# Fitting a nanobody to a surface of mixed charge

The site on this DUF2397 family protein from *Halobacillus yeomjeoni* is mostly helical, with lysines and arginine lying among tyrosines and glutamates. The chemical problem is that burying charged or polar groups strips away their water, so a binder must offer suitable partners in return while also fitting the surface. Every structure and outcome here is a computational estimate rather than a measurement.

Target: MNGIRKPLLQETLYLCTDQWVYRVIIHYCYKRYKGSDGYVSPEELLEYLQGTEEFENYSLEEVEHDLKALELLGNLVSTNEQHETQESGSKSEVRYKVSEVTVGFQKVIERLESTKLEKHAI

Starting nanobody: QVQLQESGGGLVQAGGSLRLSCAKSGRYSIHLDMGWFRQAPGKEREFVAAIFWIGGDTNYADSVKGRFTILRDKGMNTAYLQMNSLEPEDTAVYYCAAADALEFREEDVDFWGQGTQVTVSS

Here is the predicted structure of the unmutated complex.
């Protein structure tokens, strides 16, 4: 009963927003989660995005803004871990992982993608 | 257009080693994960190994764990499959594959190499 009463409005926005880069970012973070259950740095994500034509010119600042936005929406959790080498004020220390609810959404999407032939036919 | 250039197959005695290589070409290829499948005569094509291109995580079929190692050279945009302790049951055509998908499954492969014969004699 408790879970049914709680809306997931913010956490679902990445699925329906025109900001489709959010879906790309979540796809990559989920893939990393499935592989090594690891966190993703902004630099690692930038390397992935810049490998595609659509995001060839993406900047680290844009990645950092998008990751923070997805954290605020509840799709990502960050390491606020004090690996405590913040003497310089660099932001390279923060890393992100898909949230529990977002893992749930991505499992459904993963199932849908396993039927690629049907999606293409329509 | 991404293309895969394979090399390195051949005939080897049981207990021996071979290294396969597969180079990706195309500007928007650098984010693609890489791996190998193999097909023995009269059998279905099966997964061998994959490497998550940017993160570096690897995955292996149980039958090759501890004997095969997949490696990447990002600068050359090339993957290598080091195959040690080869046995006659490793005899197959080995297909390089590239994909941008959550898992490295046959139906999710975007690009295939032409295949490289590996023959292990007893």
């Amino acid at each position: 009963m408790n879970g049914i009463r709680k809306p997931l409005l913010q956490e679902t926005l990445y699925l329906c927003t025109d900001q489709w880069v959010y879906r790309v970012i979540i796809h990559y973070c989920y893939k990393r989660y499935k592989g090594s259950d690891g966190y993703v740095s902004p630099e690692e994500l930038l390397e992935y995005l810049q490998g595609t034509e659509e995001f060839e010119n993406y900047s680290l600042e844009e990645v950092e803004h998008d990751l923070k936005a997805l954290e605020l929406l509840g799709n990502l959790v960050s390491t606020n871990e004090q690996h405590e080498t913040q003497e310089s004020g660099s932001k390279s220390e923060v890393r992100y992982k898909v949230s529990e609810v977002t893992v749930g959404f991505q499992k459904v999407i993963e199932r849908l993608e396993s039927t690629k032939l049907e999606k293409h036919a329509i | 257009q991404v293309q895969l250039q394979e090399s390195g197959g051949g005939l080897v005695q049981a207990g021996g080693s071979l290294r396969l290589s597969c180079a990706k070409s195309g500007r928007y290829s650098i984010h693609l994960d890489m791996g190998w499948f193999r097909q023995a005569p009269g059998k279905e094509r099966e997964f061998v190994a994959a490497i998550f291109w940017i993160g570096g995580d690897t995955n292996y079929a149980d039958s090759v764990k501890g004997r095969f190692t997949i490696l990447r050279d990002k600068g050359m945009n090339t993957a290598y499959l080091q195959m040690n302790s080869l046995e006659p049951e490793d005899t197959a055509v080995y297909y390089c594959a590239a994909a941008d998908a959550l898992e490295f499954r046959e139906e999710d492969v975007d690009f295939w190499g032409q295949g490289t014969q590996v023959t292990v004699s007893s």

Numbering is sequential along each chain, not by an antibody scheme. Each step mutates the binder and compares it with the baseline, the best design so far.

## 1. H31N

Consider H31N in CDR1. The binder's His31 rests against target Tyr48, Gly51 and Thr52 and hydrogen-bonds to the Gly51 backbone. Relative to the baseline, predicted affinity is lowered. Asparagine still meets Tyr48 but bonds to the backbone of Glu47 and Tyr48 instead, probably too poor an exchange for the ring's broader fit.

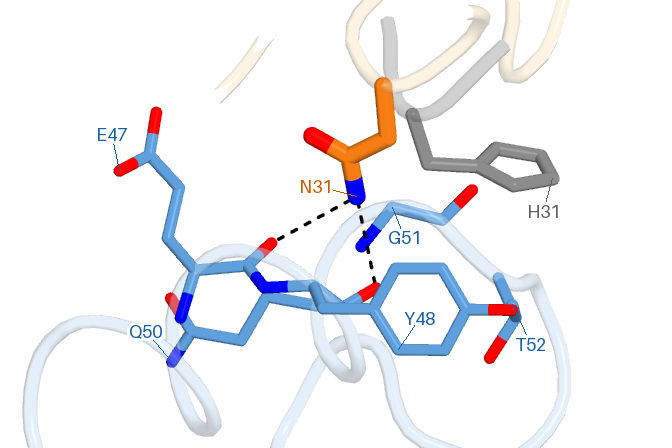
H31N near target Glu47, Tyr48, Gly51 and Thr52, with the old side chain gray, the new one orange and target residues blue. These views use one predicted model apiece and draw its polar contacts as dashes; only those that persist from model to model count as bonds in the text.

## 2. F52M and D100H

The binder's Phe52, in CDR2, lies against target Tyr28, Lys31 and Arg32. Its Asp100, in CDR3, forms a salt bridge with Lys31 and both touches and hydrogen-bonds to target Tyr48. When F52M and D100H are modeled together, the complex is greatly destabilized. No reliable binding arrangement emerges. Losing the salt bridge is a plausible cause, but this step cannot separate the mutations.

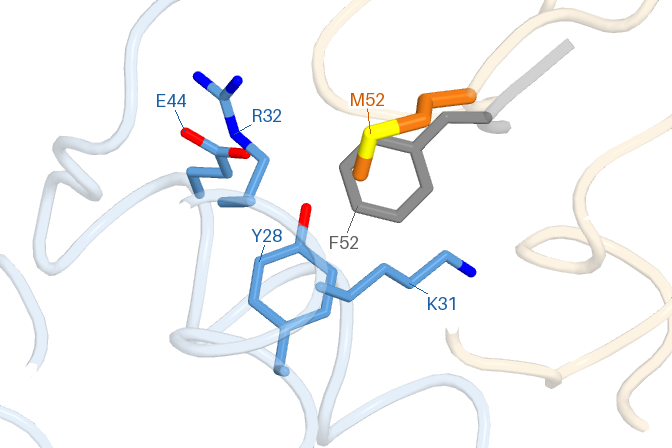
F52M beside target Tyr28, Lys31 and Arg32.

## 3. G55P

The binder's Gly55, in CDR2, only grazes target Arg32 and Glu44. With G55P in place, the binder is predicted to roughly match the baseline. Proline reaches Arg32, while the binder's Phe52 trades target Tyr28 and Arg32 for Gly35. Gains and losses may cancel, and Gly55 stays.

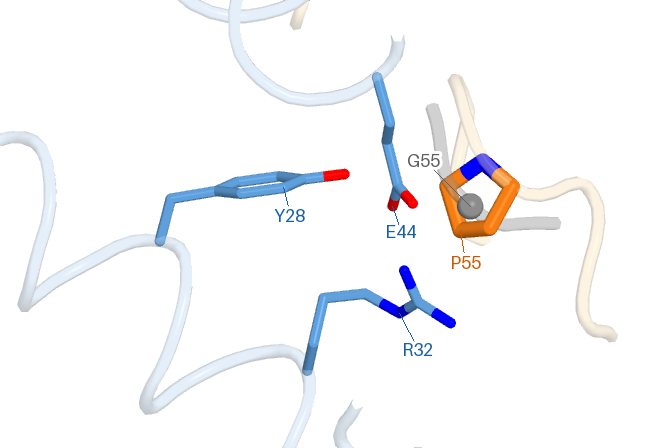
G55P near target Arg32 and Glu44.

## 4. F52S

Consider F52S, which removes the ring lying against target Tyr28, Lys31 and Arg32. Predicted affinity is essentially neither raised nor lowered. Serine makes no lasting contact, and the backbone of binder Ala101 loses its hydrogen bond to Lys31. The ring apparently contributes less than its contacts suggest. The baseline is unchanged.

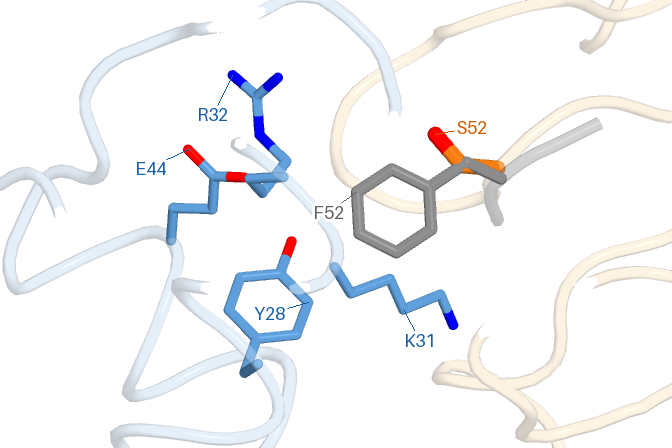
F52S beside target Tyr28, Lys31 and Arg32.

## 5. D100N

D100N neutralizes the aspartate that meets target Lys31 and Tyr48, while nearly preserving its shape. When it is modeled, the complex is destabilized. Asparagine keeps the hydrogen bond to Tyr48 but loses the packing there and the salt bridge, suggesting that the charge matters.

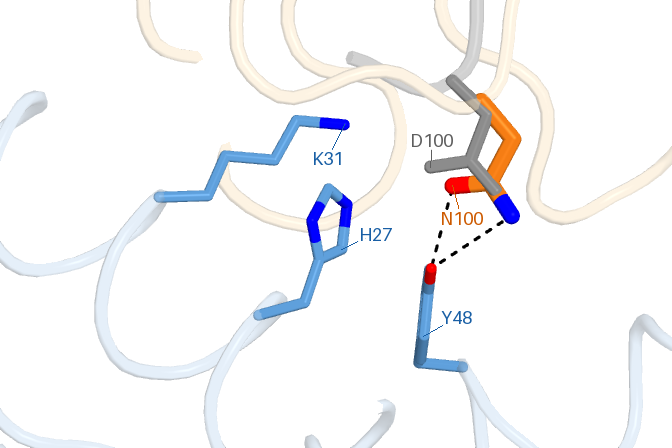
D100N near target Lys31 and Tyr48.

## 6. F52K

F52K replaces the ring beside target Tyr28, Lys31 and Arg32 with a flexible cation. With it in place, the binder is predicted to fall far short of the baseline, and no dependable pose is found. Since serine is tolerated, repulsion from Lys31 and Arg32 is a likelier cause than loss of the ring.

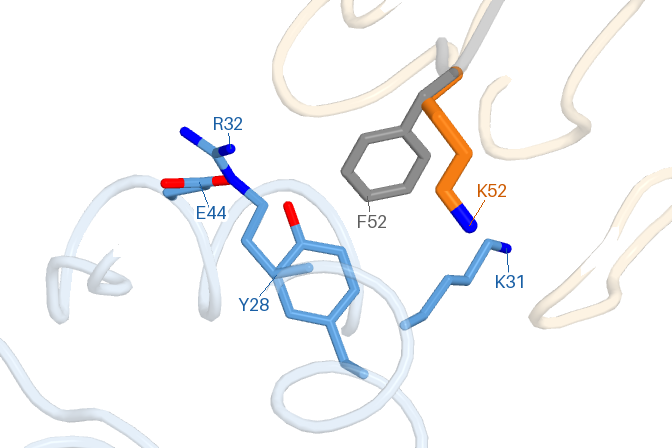
F52K laid onto the earlier design's pose, with target Tyr28, Lys31 and Arg32.

## 7. Y28G

Consider Y28G in CDR1. The binder's Tyr28 covers target Gly51, Thr52, Glu53 and Glu56, hydrogen-bonding to the last. Predicted affinity is raised, and this design becomes the baseline.

Glycine hardly reaches the target, but the binder's Arg27 gains packing and a salt bridge with Glu53, and its Asp100 gains a hydrogen bond to target His27. Removing the bulky ring may let the loop settle so that other residues engage better.

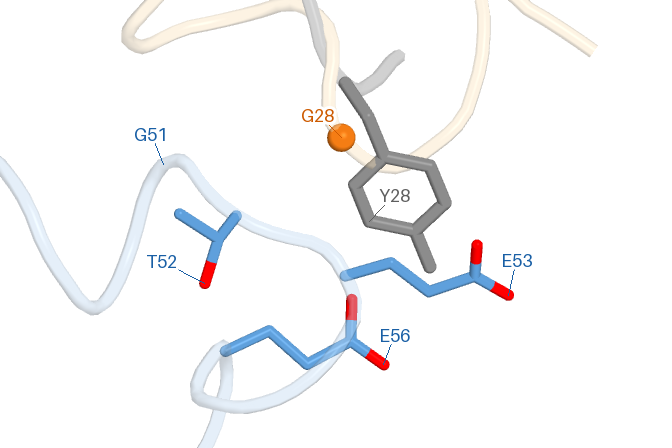
Y28G near target Gly51, Thr52, Glu53 and Glu56.

## 8. D100N with Gly28 present

The binder's Asp100 now bonds to target His27 as well as Lys31 and Tyr48. When D100N is modeled in this setting, the complex is severely destabilized, and the binder cannot be placed with confidence. The penalty exceeds that in step 5, perhaps because more of the interface now depends on the carboxylate.

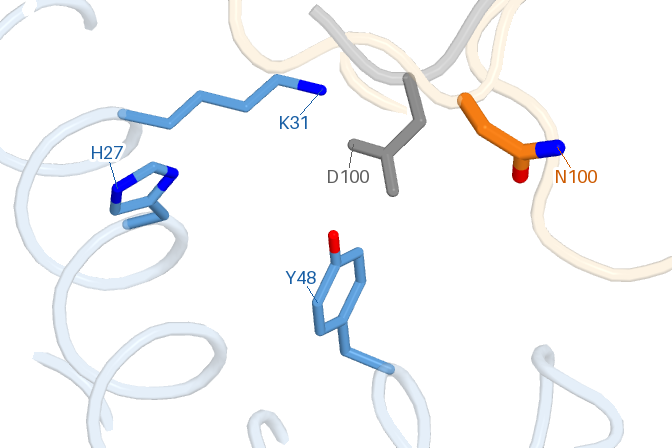
D100N among target His27, Lys31 and Tyr48.

## 9. R27F and D108E

The binder's Arg27, in CDR1, forms salt bridges with target Glu53 and Glu56, while its Asp108, in CDR3, brushes target Leu117. With R27F and D108E in place, the binder is predicted to underperform the baseline. Phenylalanine touches both glutamates but cannot balance their charge, and Glu108 settles against Leu117. The lost salt bridges are the likelier cause, though neither mutation is tried alone.

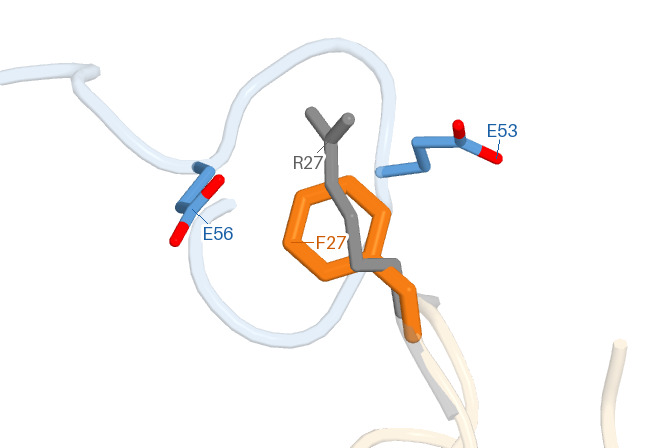
R27F beside target Glu53 and Glu56.

## 10. D33T

Consider D33T in CDR1, where the binder's Asp33 forms another salt bridge with target Lys31. Predicted affinity is sharply lowered, and no credible complex is obtained. Threonine is neutral and branched, and presumably cannot replace the carboxylate. Lys31 seems to need Asp33 even with Asp100 present.

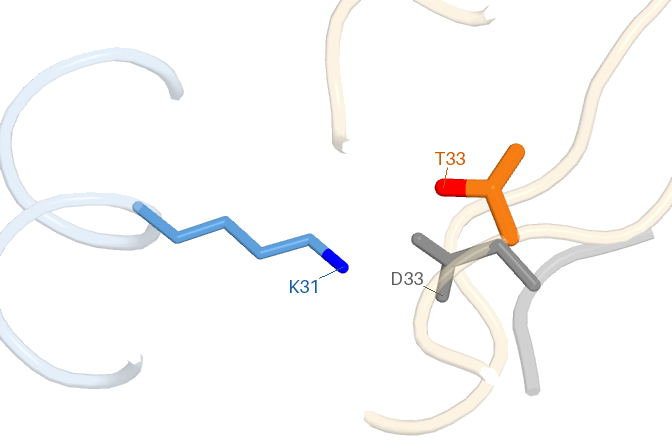
D33T laid onto the earlier design's pose, with target Lys31.

## 11. D100T

D100T puts a small hydroxyl-bearing side chain where aspartate links target His27, Lys31 and Tyr48. When it is modeled, the complex is strongly destabilized, leaving the pose uncertain. As with asparagine, the ability to hydrogen-bond appears insufficient without the charge.

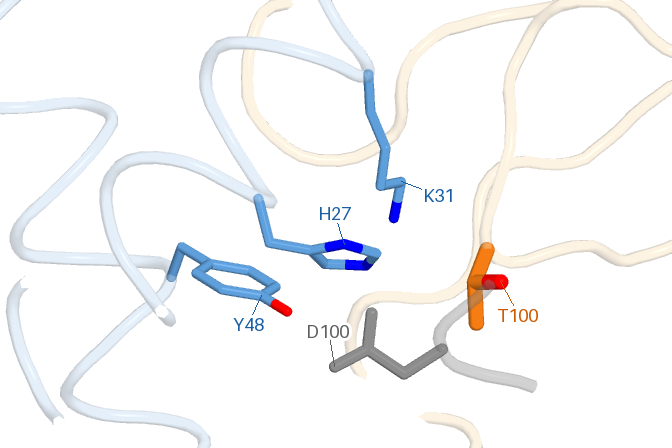
D100T among target His27, Lys31 and Tyr48.

## 12. D100R

D100R reverses the charge facing target His27, Lys31 and Tyr48. With it in place, the binder is predicted to trail the baseline by a wide margin, again without a trustworthy pose. Arginine forfeits the salt bridge and probably adds both crowding and repulsion from Lys31.

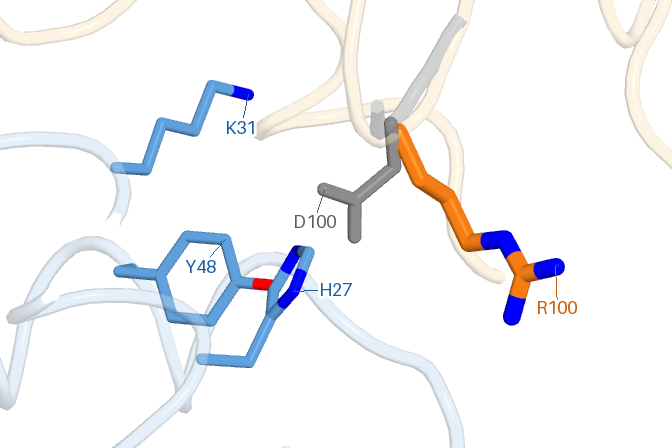
D100R laid onto the earlier design's pose, with target His27, Lys31 and Tyr48.

## 13. G55I

Consider G55I, at a position that makes no persistent target contact in the current baseline. Predicted affinity is raised, so Ile55 joins Gly28 in the new baseline. Isoleucine nestles against target Arg32 and Glu44. Both have hydrocarbon stems beneath their charged tips, and isoleucine probably succeeds by spanning them, whereas proline reaches only Arg32.

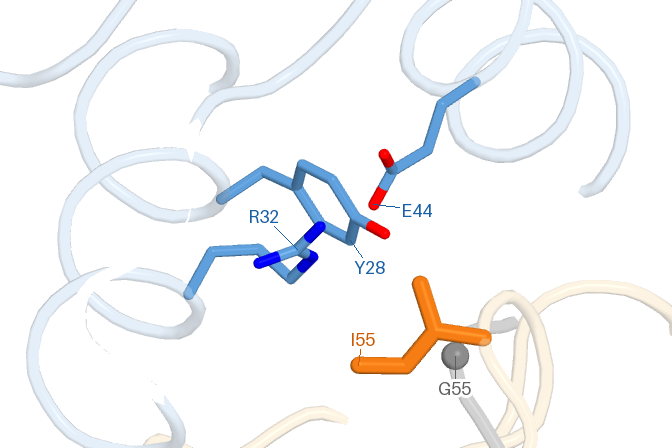
G55I near target Arg32 and Glu44.

## 14. I55T and L102N

The binder's Ile55 contacts target Arg32 and Glu44, and its Leu102, in CDR3, contacts target His27, Tyr30, Lys31 and Glu110. When I55T and L102N are modeled together, the complex is greatly destabilized.

Threonine only skims its neighbors, and asparagine retains just Tyr30 and Lys31. Among other shifts, binder Arg27 loses its bridge to Glu56, binder Ile30 leaves Gly51, and binder Asp108 approaches the like-charged Glu110. Reduced nonpolar packing may unsettle the interface, but the blame cannot be divided.

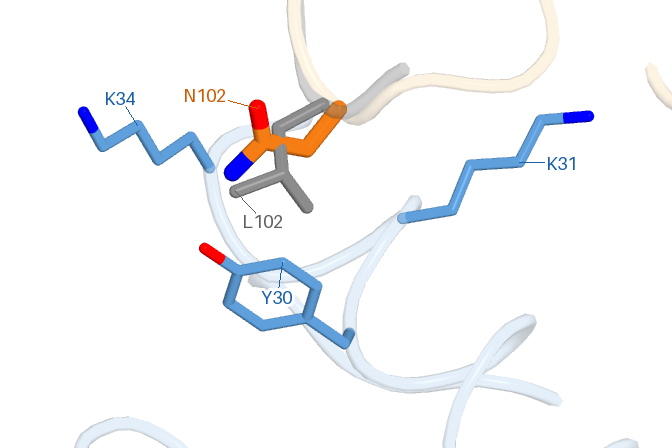
L102N near target Tyr30, Lys31 and Lys34, with the old binder laid onto the new pose.

## 15. H31M

H31M replaces the histidine that covers target Tyr48, Gly51 and Thr52 and bonds to the Gly51 backbone. With it in place, the binder is predicted to underperform the baseline. Methionine keeps the packing but not the hydrogen bond. The backbone bond from binder Ile30 to Gly51 also goes, as does that from Asp100 to target His27. Taken with step 1, this suggests that histidine works by combining shape with a well-placed polar group.

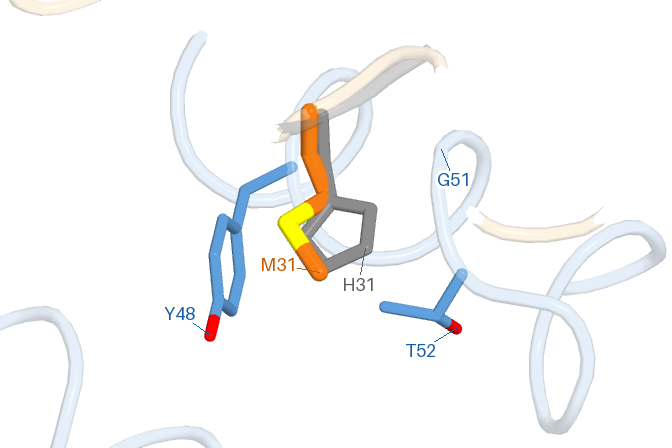
H31M beside target Tyr48, Gly51 and Thr52.

## 16. I54L

Consider I54L in CDR2, where the binder's Ile54 sits against target Glu47 and Tyr48. Predicted affinity is lowered. Leucine keeps these contacts and adds target Tyr28, but binder Ile55 loses Glu44 and binder Ile30 loses its backbone bond to Gly51. Moving the side chain's branch point may be enough to displace the surrounding loops.

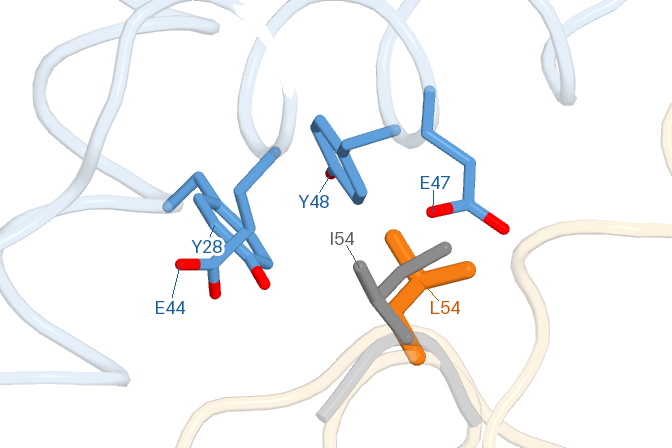
I54L near target Tyr28, Glu44, Glu47 and Tyr48.

## 17. F52M and L102V

By now the binder's Phe52 has no stable target contact, while Leu102 still meets target His27, Tyr30, Lys31 and Glu110. When F52M and L102V are modeled together, the complex is stabilized, and both are kept.

Methionine lies along target Lys31 and Arg32, and valine against Tyr30 and Lys34, although binder Ala101 loses its backbone bond to Lys31. The pair may simply fit better, but neither can be credited alone. Methionine's tolerance here also points to D100H as the main problem in step 2.

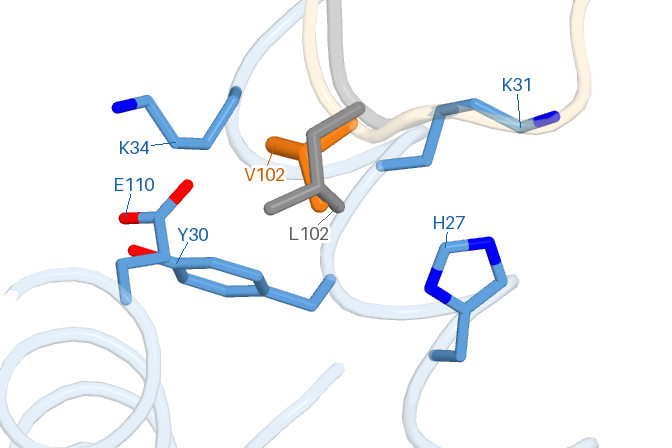
L102V near target His27, Tyr30, Lys31, Lys34 and Glu110.

## What the target asks of a binder

The best design carries Y28G, F52M, G55I and L102V. It is predicted to bind far better than the starting nanobody, with a confidently modeled interface.

Final nanobody: QVQLQESGGGLVQAGGSLRLSCAKSGRGSIHLDMGWFRQAPGKEREFVAAIMWIIGDTNYADSVKGRFTILRDKGMNTAYLQMNSLEPEDTAVYYCAAADAVEFREEDVDFWGQGTQVTVSS

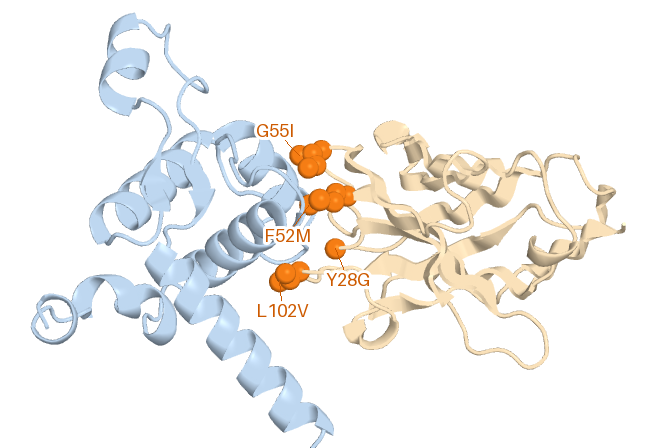
The whole final complex, with the target pale blue, the binder pale orange and side chains that differ from the start as orange spheres.

Above all, the predictions favor aspartates at binder positions 33 and 100, both paired with target Lys31, with Asp100 also bonding to His27 and Tyr48. They favor histidine at 31 against target Tyr48 and the Gly51 backbone and, less certainly, arginine at 27 opposite Glu53 and Glu56, with glycine at 28 apparently giving it room. The salt bridges from binder Lys74 to target Glu47 and binder Glu103 to target Lys34 persist, but their worth is untested.

Around these polar contacts, the predictions favor closely fitted nonpolar side chains: isoleucine at 54 against target Glu47 and Tyr48, isoleucine at 55 across Arg32 and Glu44, and Met52 and Val102 as a pair. They argue against removing either central carboxylate, placing positive charge at 52 or 100, making 55 and 102 polar together, and assuming that a near-equivalent, such as leucine at 54, will fit equally well.